# Tuning a minibinder against an acyl-CoA thioesterase

The target is an acyl-CoA thioesterase from Acidobacteriota, or possibly one domain of it: MHGYPLVVPIQVRWRDLDPLDHVNNAVFVTYLEYARIRAWQRFLEYSRGSDVPFVVARIAIDYRRPIRLTDEVKVGVRTARVGRRSFTYEYRIEASGELAAEAESVQVLVDHAGGRTVEVPPEMRRALEEMRGDQD

The starting design is a 67-residue minibinder: SKIKEFLKDLLQELKDFPEDLKQLMEEYINQGMSKEDFKQELKNLFKDYGENFKELIKYIIELLEKQ

Predicted starting complex, target first:
Amino acid sequence: MHGYPLVVPIQVRWRDLDPLDHVNNAVFVTYLEYARIRAWQRFLEYSRGSDVPFVVARIAIDYRRPIRLTDEVKVGVRTARVGRRSFTYEYRIEASGELAAEAESVQVLVDHAGGRTVEVPPEMRRALEEMRGDQD
Amino acid sequence: SKIKEFLKDLLQELKDFPEDLKQLMEEYINQGMSKEDFKQELKNLFKDYGENFKELIKYIIELLEKQ
Repeated sequence: MHGYPLVVPIQVRWRDLDPLDHVNNAVFVTYLEYARIRAWQRFLEYSRGSDVPFVVARIAIDYRRPIRLTDEVKVGVRTARVGRRSFTYEYRIEASGELAAEAESVQVLVDHAGGRTVEVPPEMRRALEEMRGDQD
Repeated sequence: SKIKEFLKDLLQELKDFPEDLKQLMEEYINQGMSKEDFKQELKNLFKDYGENFKELIKYIIELLEKQ
């Protein structure tokens, strides 16, 4: 998937489908969540920095075509922006090589106890910047 | 409170808050709304919102319940 440094395969489940045999739009959010977890796991594997928790403050999805049980589904993840206390991922969901959805999520860093925002640490900022990919 | 400071930080960090959520947070921060009224209004909004802010609203409610 061109322009996306991380590509995560998704297993479509029978329970994901609506009565029209398409993946329910609400389930697309769970595909993004899985891809985000894989991006975070990759960051922790490559980083010697701290595990800083975050809350997903906003998600936006543009649905382009339906996904079916038999589709080969992949989610591309890249960094769109790195703010002071937040970072934004962009996502591309492909179904059998075709664009199915485009999405964006904003993650706000919080402390481990919760209830405080945290500035993006320098090592995390560098790693996020390395995940920008090609955003033509 | 810590939660009020957290909400102020969110309002500064995020530009695209829905106006009703923004107004509710400002009423709690600045205008004497009780914690219990704020929590109830967040629960009402949670039922009406799509996926866009669902996780954030859940997080705020959980913070309020810990106090």

The target site combines strands bearing small hydrophobic residues (Val55, Ala57, Val106, Val108) with two loops, one carrying Arg84 and Arg85, the other including Val110 through Thr117. The binder meets it mainly through helices 1 and 4.

Every structure and outcome here is computed rather than measured. Each mutant is built on, and compared with, the best design so far, called the template. Residues belong to the binder unless labelled as the target's.

## Aspartate 9 to tyrosine, asparagine 52 to tyrosine

Asp9 forms a salt bridge with target Arg85 and hydrogen-bonds to target Thr117. Asn52 pairs backbone to backbone with target Ile59. Are two tyrosines likely to reinforce the interaction?

Result: No, it is likely to be badly undermined. The binder finds no reliable pose. Losing the salt bridge and adding bulky rings could both contribute.

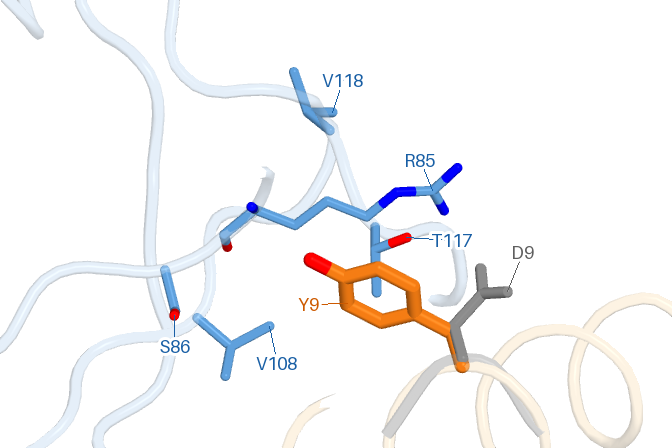
Aspartate 9 (gray) to tyrosine (orange), overlaid on the template's pose near target Arg85 and Thr117 (blue). The close-ups each come from a single predicted structure, whose polar contacts are dashed; the text counts only contacts that most of the models share.

## Lysine 2 to glutamine, aspartate 16 to glutamate, tyrosine 59 to tryptophan

Lys2 and Asp16 graze target Gly115 and Arg58, respectively. Tyr59 rests on target Val55 and Val110 and hydrogen-bonds to the target's Gly115 backbone. Suppose someone makes these swaps: is that an upgrade for binding?

Result: No, a predicted downgrade. The binder's placement becomes uncertain, leaving no contacts to explain why.

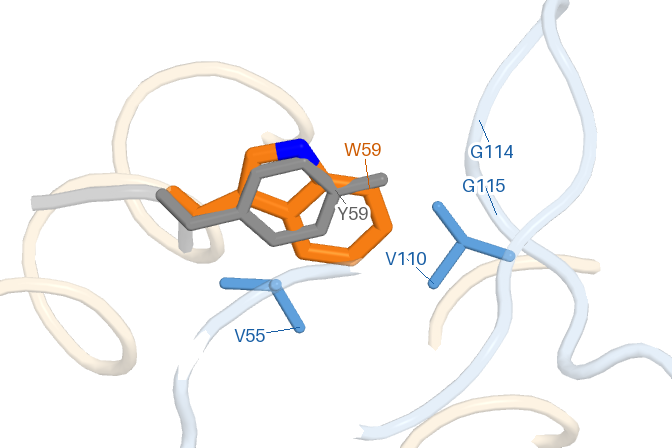
Tyrosine 59 to tryptophan, with target Val55, Val110, Gly114 and Gly115.

## Phenylalanine 6 to proline, leucine 10 to glutamate, aspartate 16 to serine, leucine 63 to phenylalanine

Phe6 nestles against target Val110, Gly115, Arg116 and Thr117. Leu10 covers target Val108, Asp16 brushes target Arg58, and Leu63 meets target Gly114 and Gly115. True or false: this mutant no longer binds as well as the template.

Result: True, it is predicted to bind far less well, and no dependable complex emerges. Proline may disrupt helix 1, while glutamate would put charge against a hydrophobic patch.

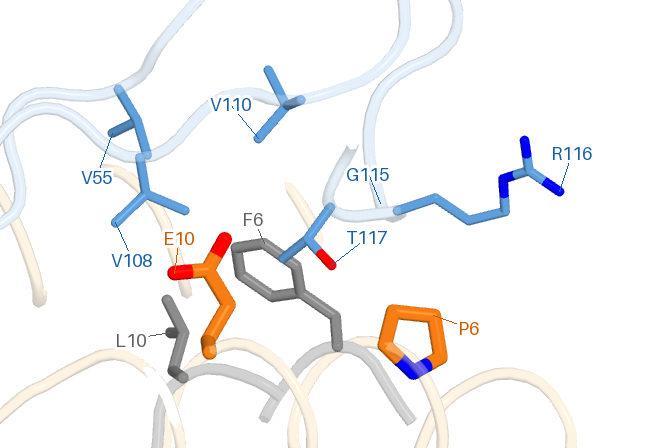
Phenylalanine 6 to proline and leucine 10 to glutamate, overlaid on the template's pose near target Val108 and Val110.

## Glutamate 13 to histidine, leucine 14 to isoleucine, glutamate 51 to alanine

Glu13 hydrogen-bonds to the backbone of target Arg84, Arg85 and Ser86, and to that serine's side chain. Leu14 touches target Val106, and Glu51 target Val29. Where does this mutant stand relative to the template?

Result: Far behind in predicted binding, with no settled pose. A carboxylate suits a cluster of backbone NH groups, and histidine probably cannot take over that role.

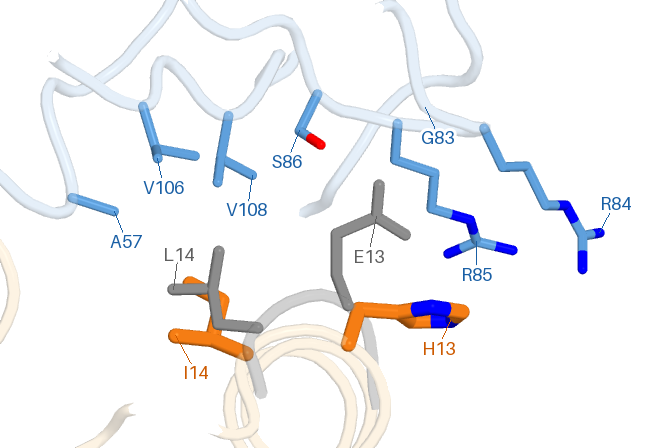
Glutamate 13 to histidine and leucine 14 to isoleucine, overlaid on the template's pose near target Ser86 and Val106.

## Leucine 14 to glutamine, asparagine 52 to aspartate, leucine 56 to phenylalanine, leucine 63 to tyrosine

The leucines touch, in order, target Val106, Ala57 and the Gly114–Gly115 pair. Asn52 bonds to the target's Ile59 backbone. Are these mutations likely to strengthen the interaction?

Result: No, they likely weaken it severely. The binder cannot be placed with confidence. Larger rings may crowd the interface, though no single mutation can be blamed.

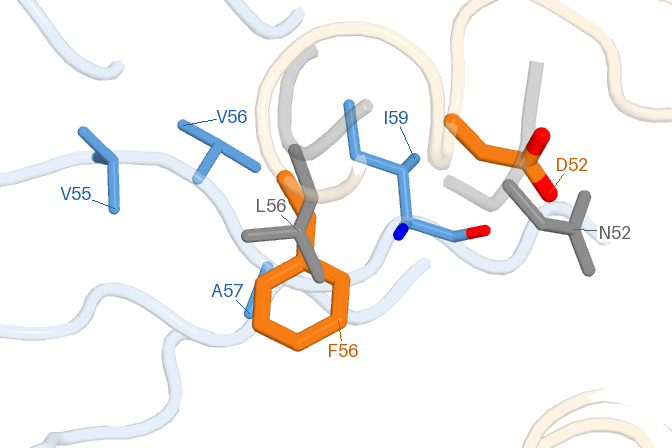
Asparagine 52 to aspartate and leucine 56 to phenylalanine, with target Ala57 and Ile59.

## Isoleucine 3 to leucine, phenylalanine 6 to valine, lysine 58 to glutamate, tyrosine 59 to phenylalanine

Ile3 and Lys58 make no lasting target contact, while Phe6 and Tyr59 both engage target Val110 and Gly115. Would swapping in this set be an upgrade?

Result: No, a large computed downgrade, without a trustworthy pose. Removing the Phe6 ring and the Tyr59 hydroxyl plausibly loosens the hold on that target loop.

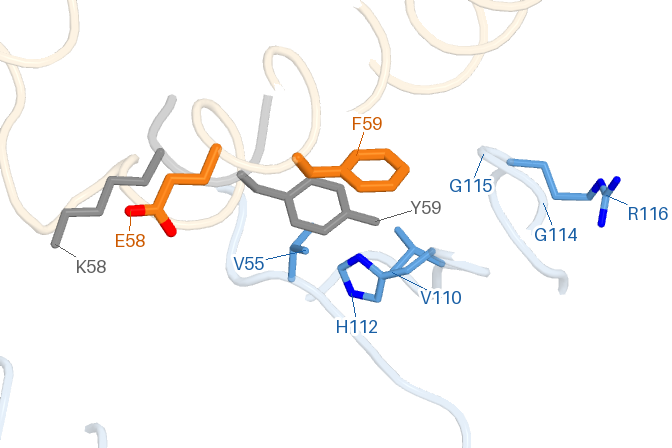
Tyrosine 59 to phenylalanine and lysine 58 to glutamate, with target Val55, Val110 and Gly115.

## Leucine 14 to arginine, asparagine 52 to leucine, glutamate 55 to valine

Leu14 sits on target Val106, Asn52 pairs with target Ile59, and Glu55 skims target Val55 and Val56. True or false: these mutations leave the binder weaker than the template.

Result: True, its predicted binding is much weaker. No clear docking arrangement appears. Arginine's charge may be unwelcome beside the target's valines.

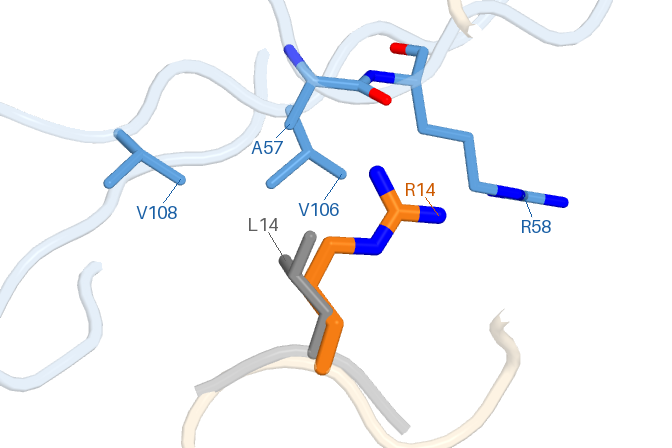
Leucine 14 to arginine, overlaid on the template's pose near target Arg58, Val106 and Val108.

## Lysine 2 to glutamine, asparagine 52 to alanine, phenylalanine 53 to tyrosine, leucine 56 to isoleucine

Lys2 hardly reaches target Gly115. Asn52, Phe53 and Leu56 line a target strand, meeting its Ile59, Arg58 and Ala57, respectively. Where does this mutant stand against the template?

Result: Ahead in predicted binding, and it becomes the template. Gln2 hydrogen-bonds to target Arg116 and the target's Gly114 backbone. Ala52 keeps the backbone bond, Tyr53 adds a hydrogen bond to target Arg58, and Ile56 gains contact with target Val55 and a backbone bond with target Val56. Any of these additions may help.

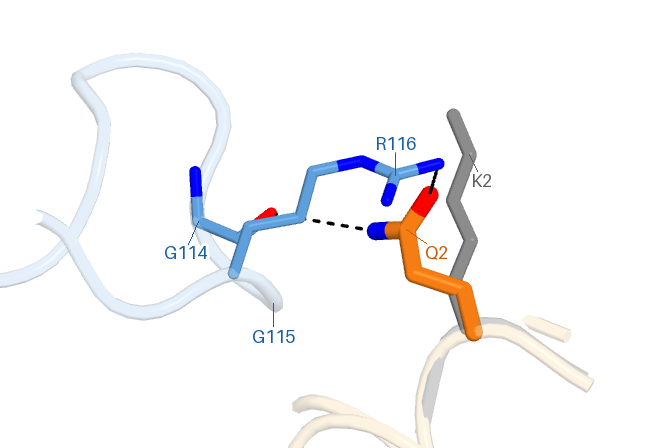
Lysine 2 to glutamine, with target Gly114, Gly115 and Arg116.

## Glutamate 5 to glutamine, lysine 8 to arginine, phenylalanine 46 to isoleucine

Glu5 and Lys8 lie in helix 1 and Phe46 in helix 3, none in steady contact with the target. Is changing them likely to reinforce the interaction?

Result: Yes, likely reinforced, and all three carry forward. The replacements also stay off the target, so contacts do not explain the gain.

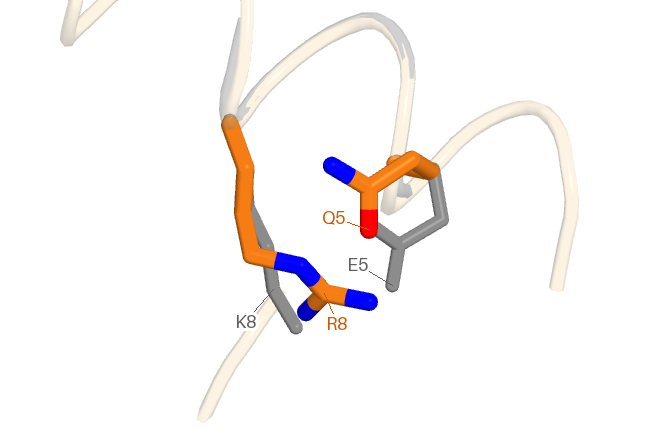
Glutamate 5 to glutamine and lysine 8 to arginine, with no target residue near enough to draw.

## Glutamate 13 to tryptophan, leucine 63 to histidine

Glu13 holds the target backbone from Arg84 to Ser86, and Leu63 leans on target Gly115. Suppose both are replaced: is that an upgrade?

Result: No, a steep predicted downgrade, with the binder's position unresolved. Tryptophan is bulky and probably cannot reproduce the glutamate's hydrogen bonds.

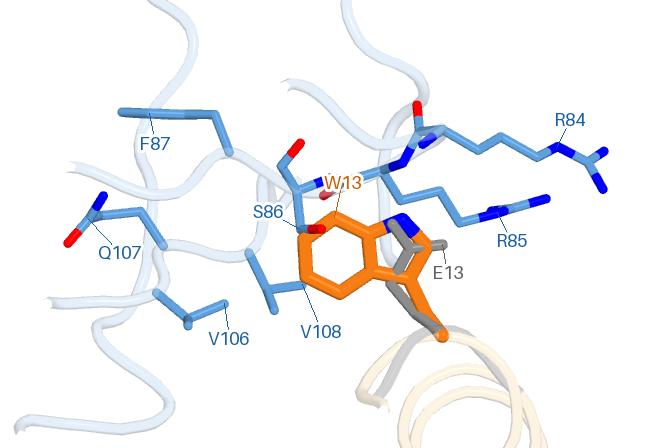
Glutamate 13 to tryptophan, overlaid on the template's pose near target Arg84, Arg85 and Ser86.

## Phenylalanine 6 to valine, leucine 10 to isoleucine, methionine 25 to leucine

Phe6 spans the target loop from Val110 to Thr117, Leu10 covers target Val108, and Met25 sits off the interface in helix 2. True or false: this mutant binds less well than the template.

Result: True, far less well in the prediction. Val6 reaches only target Arg116, and Ile10 loses steady contact. Gln2 and Glu13 also lose hydrogen bonding to the target backbone. Extra packing by Asp9 and Leu14 apparently cannot compensate.

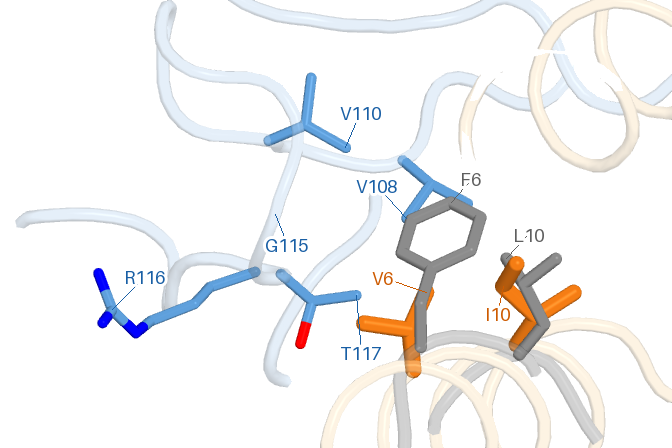
Phenylalanine 6 to valine and leucine 10 to isoleucine, with target Val108, Val110 and Arg116.

## Phenylalanine 6 to valine, leucine 14 to valine, aspartate 16 to glutamate, phenylalanine 17 to leucine

Phe6 lies against the target's Val110 loop and Leu14 against target Val108. Asp16 and Phe17 lightly brush target Arg58 and Ala57, respectively. How does this mutant compare with the template?

Result: Behind it in modelled binding. Val6 again keeps only target Arg116, while Val14 shifts to target Ala57. Glu16 gains a salt bridge with target Arg81 but approaches the like-charged target Glu104. The lost ring plausibly outweighs any gains.

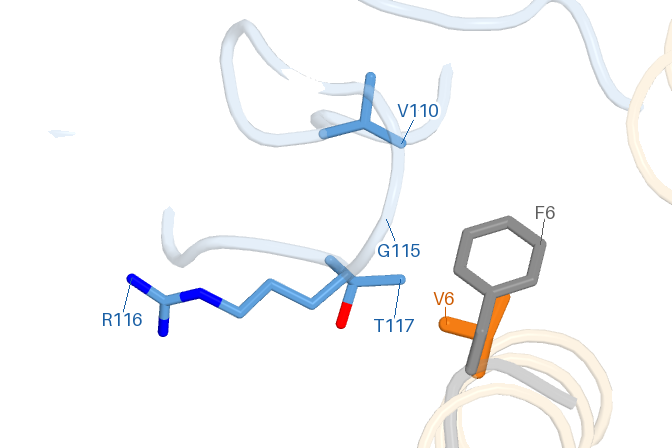
Phenylalanine 6 to valine, with target Val110, Gly115, Arg116 and Thr117.

## Glutamine 2 to leucine, phenylalanine 6 to leucine, leucine 14 to methionine, glutamate 55 to aspartate

Gln2 hydrogen-bonds to the target's Gly114 backbone, in the loop that Phe6 covers. Leu14 touches target Val108, and Glu55 target Val56. Is this set likely to reinforce binding?

Result: No, it likely undermines it greatly. Leu2 lets go of the target, and Leu6 misses target Val110 and Thr117. Met14 finds target Ala57, Arg58 and Val106, seemingly too little to offset the thinner loop contact.

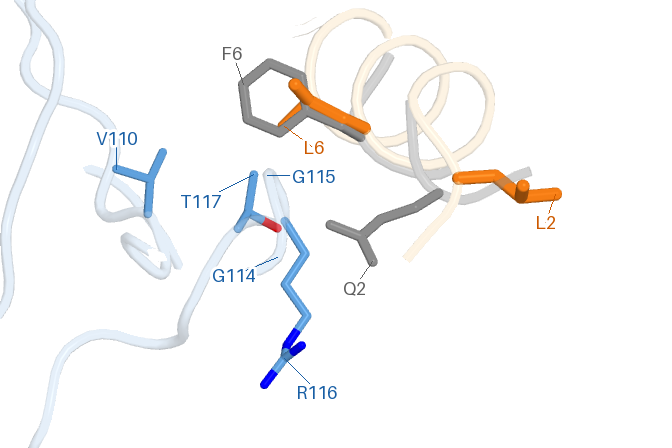
Phenylalanine 6 to leucine and glutamine 2 to leucine, with target Val110, Gly114 and Arg116.

## Glutamine 12 to glutamate, lysine 58 to glutamate

Neither Gln12 in helix 1 nor Lys58 in helix 4 consistently touches the target. Suppose both become glutamate: would that be an upgrade?

Result: Yes, a predicted upgrade, and the new template. Glu12 forms a salt bridge with target Arg84. Glu58 has no steady partner, but Glu55 gains contact with target Val55 and a hydrogen bond to the target's Val56 backbone. Added negative charge probably suits this arginine-rich site.

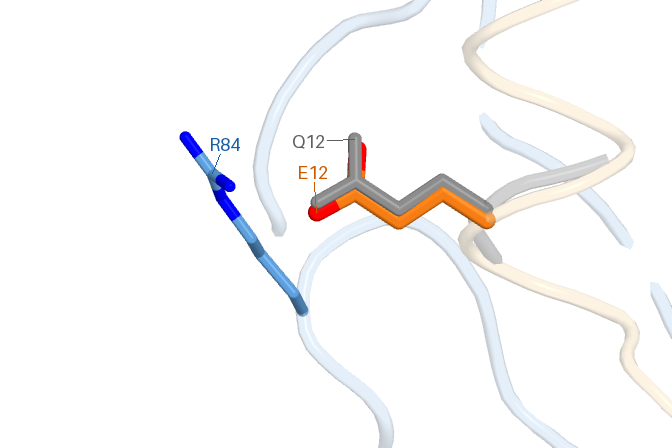
Glutamine 12 to glutamate, with target Arg84.

## Aspartate 9 to tryptophan, glutamate 13 to tyrosine, phenylalanine 17 to methionine, tyrosine 53 to valine

Asp9 and Glu13 engage target Arg85 and its surroundings, Phe17 grazes target Ala57, and Tyr53 hydrogen-bonds to target Arg58. True or false: this mutant falls short of the template.

Result: True, it is expected to bind far less well. There is no convincing pose, perhaps because large aromatics replace acids facing a positively charged loop.

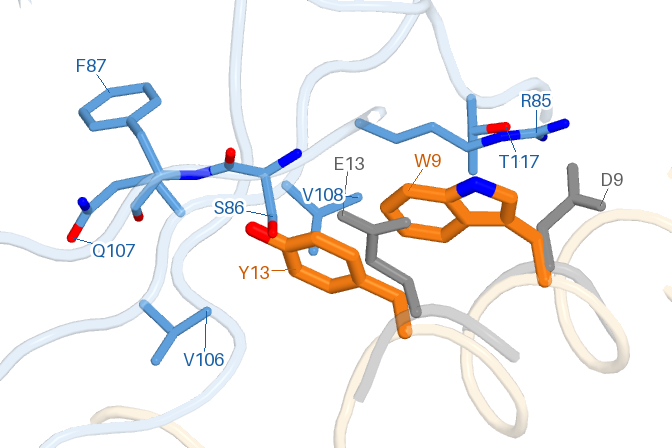
Glutamate 13 to tyrosine and aspartate 9 to tryptophan, overlaid on the template's pose near target Arg85 and Ser86.

## Phenylalanine 6 to valine, methionine 33 to isoleucine

Phe6 contacts target Val110 and Gly115 through Thr117, while Met33 occupies a loop off the interface. Where does this pair leave the binder?

Result: Behind the template in predicted binding. Val6 retains only target Arg116, and Gln2, Tyr59 and Leu63 lose contacts with the same loop. The ring may therefore help seat other binder residues too.

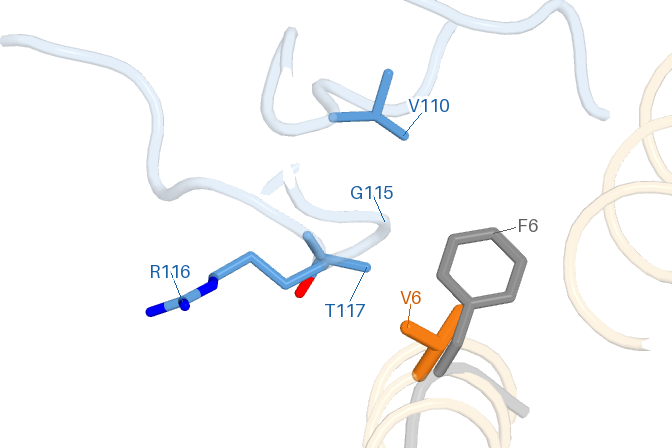
Phenylalanine 6 to valine, beside target Val110, Gly115, Arg116 and Thr117.

## Glutamate 13 to alanine, leucine 14 to phenylalanine, glutamate 51 to aspartate, isoleucine 56 to glutamine

Glu13 bonds to target Arg84 through Ser86, Leu14 meets target Val108, Glu51 touches target Val29, and Ile56 covers target Val55 and Ala57. Is the interaction likely to be reinforced?

Result: No, likely weakened by a wide margin, with no reliable placement. Alanine's side chain cannot hydrogen-bond, and glutamine may be too polar for the patch beneath it.

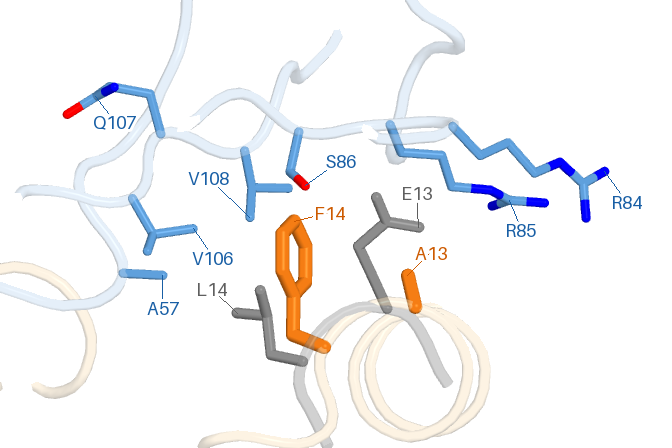
Glutamate 13 to alanine and leucine 14 to phenylalanine, overlaid on the template's pose near target Ser86 and Val108.

## Phenylalanine 6 to aspartate, tyrosine 53 to asparagine

Phe6 rests on the target's Val110 loop, and Tyr53 lies along target Arg58. Would swapping in these small polar residues be an upgrade?

Result: No, a major predicted downgrade. The complex is poorly defined, plausibly because neither replacement offers a ring's broad packing surface.

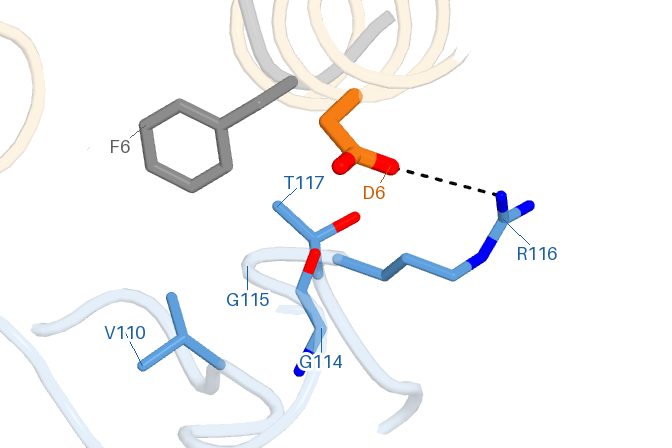
Phenylalanine 6 to aspartate, with target Val110, Arg116 and Thr117.

## Lysine 15 to proline, aspartate 16 to glutamate, asparagine 30 to glutamine, tyrosine 59 to tryptophan

Lys15, in a loop, and Asn30, in helix 2, have no steady target partner. Asp16 skims target Arg58. Tyr59 covers target Val55 and Val110 and bonds to the target's Gly115 backbone. True or false: this mutant no longer binds as well as the template.

Result: False; it is predicted to bind better, and the mutations are kept. Trp59 still covers both valines but now touches target Gly114 and hydrogen-bonds to its backbone instead. Phe17 settles onto target Ala57, while Phe6 loses target Gly115. The other new residues make no steady contact. Since the mutations at 16 and 59 also appear in an earlier losing mutant, context seems to matter, and tryptophan alone cannot take the credit.

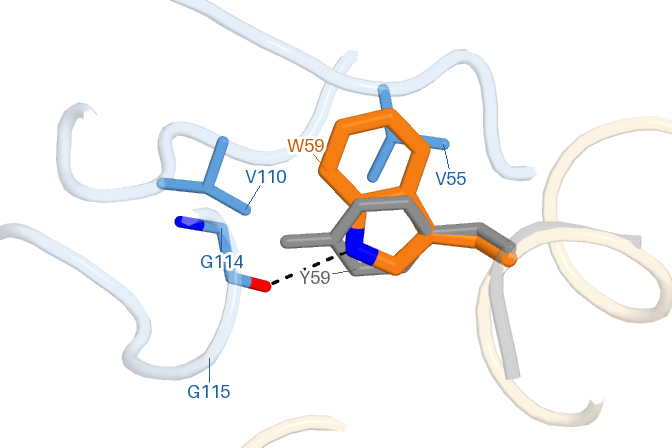
Tyrosine 59 to tryptophan, beside target Val55, Val110, Gly114 and Gly115.

## What this target wants

That last mutant is the best design overall, predicted to bind far better than the start: SQIKQFLRDLLEELPEFPEDLKQLMEEYIQQGMSKEDFKQELKNLIKDYGEAYKEIIEWIIELLEKQ

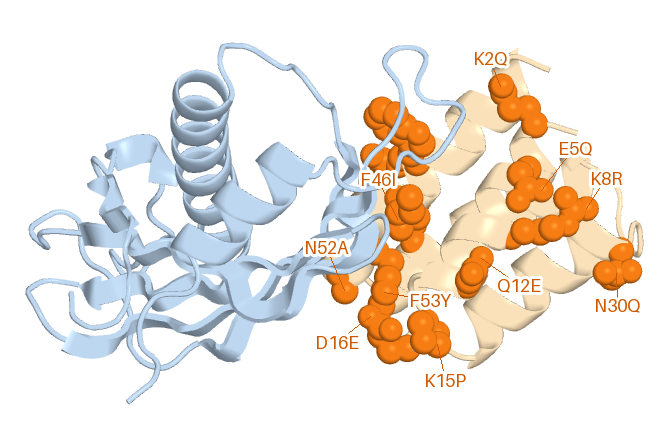
The final complex, with the target pale blue, the binder pale orange and side chains that differ from the start as orange spheres.

On helix 1, the predictions favor acids facing the target's arginine-bearing loop: Asp9 for target Arg85, Glu12 for target Arg84, and Glu13 for the target backbone from Arg84 to Ser86. They also favor an aromatic Phe6 across target Val110, Arg116 and Thr117, with polar Gln2 nearby and hydrophobic Leu10 and Leu14 over the target's Val106 and Val108 patch.

On helix 4, the favored design follows the target strand with backbone bonds from Ala52 and Ile56, supported by Glu55. Tyr53 offers target Arg58 both a ring and a hydrogen bond, and an aromatic hydrogen-bond donor at 59 links target Val55 to the target's glycine-bearing loop.

The predictions argue against shrinking Phe6, replacing Glu13, putting a bulky ring at 9, or placing charged or polar side chains at 10, 14 or 56. Because every mutant combines mutations, these preferences are inferences, best supported at positions 6 and 13, where varied replacements all appear in mutants with poorer predicted binding.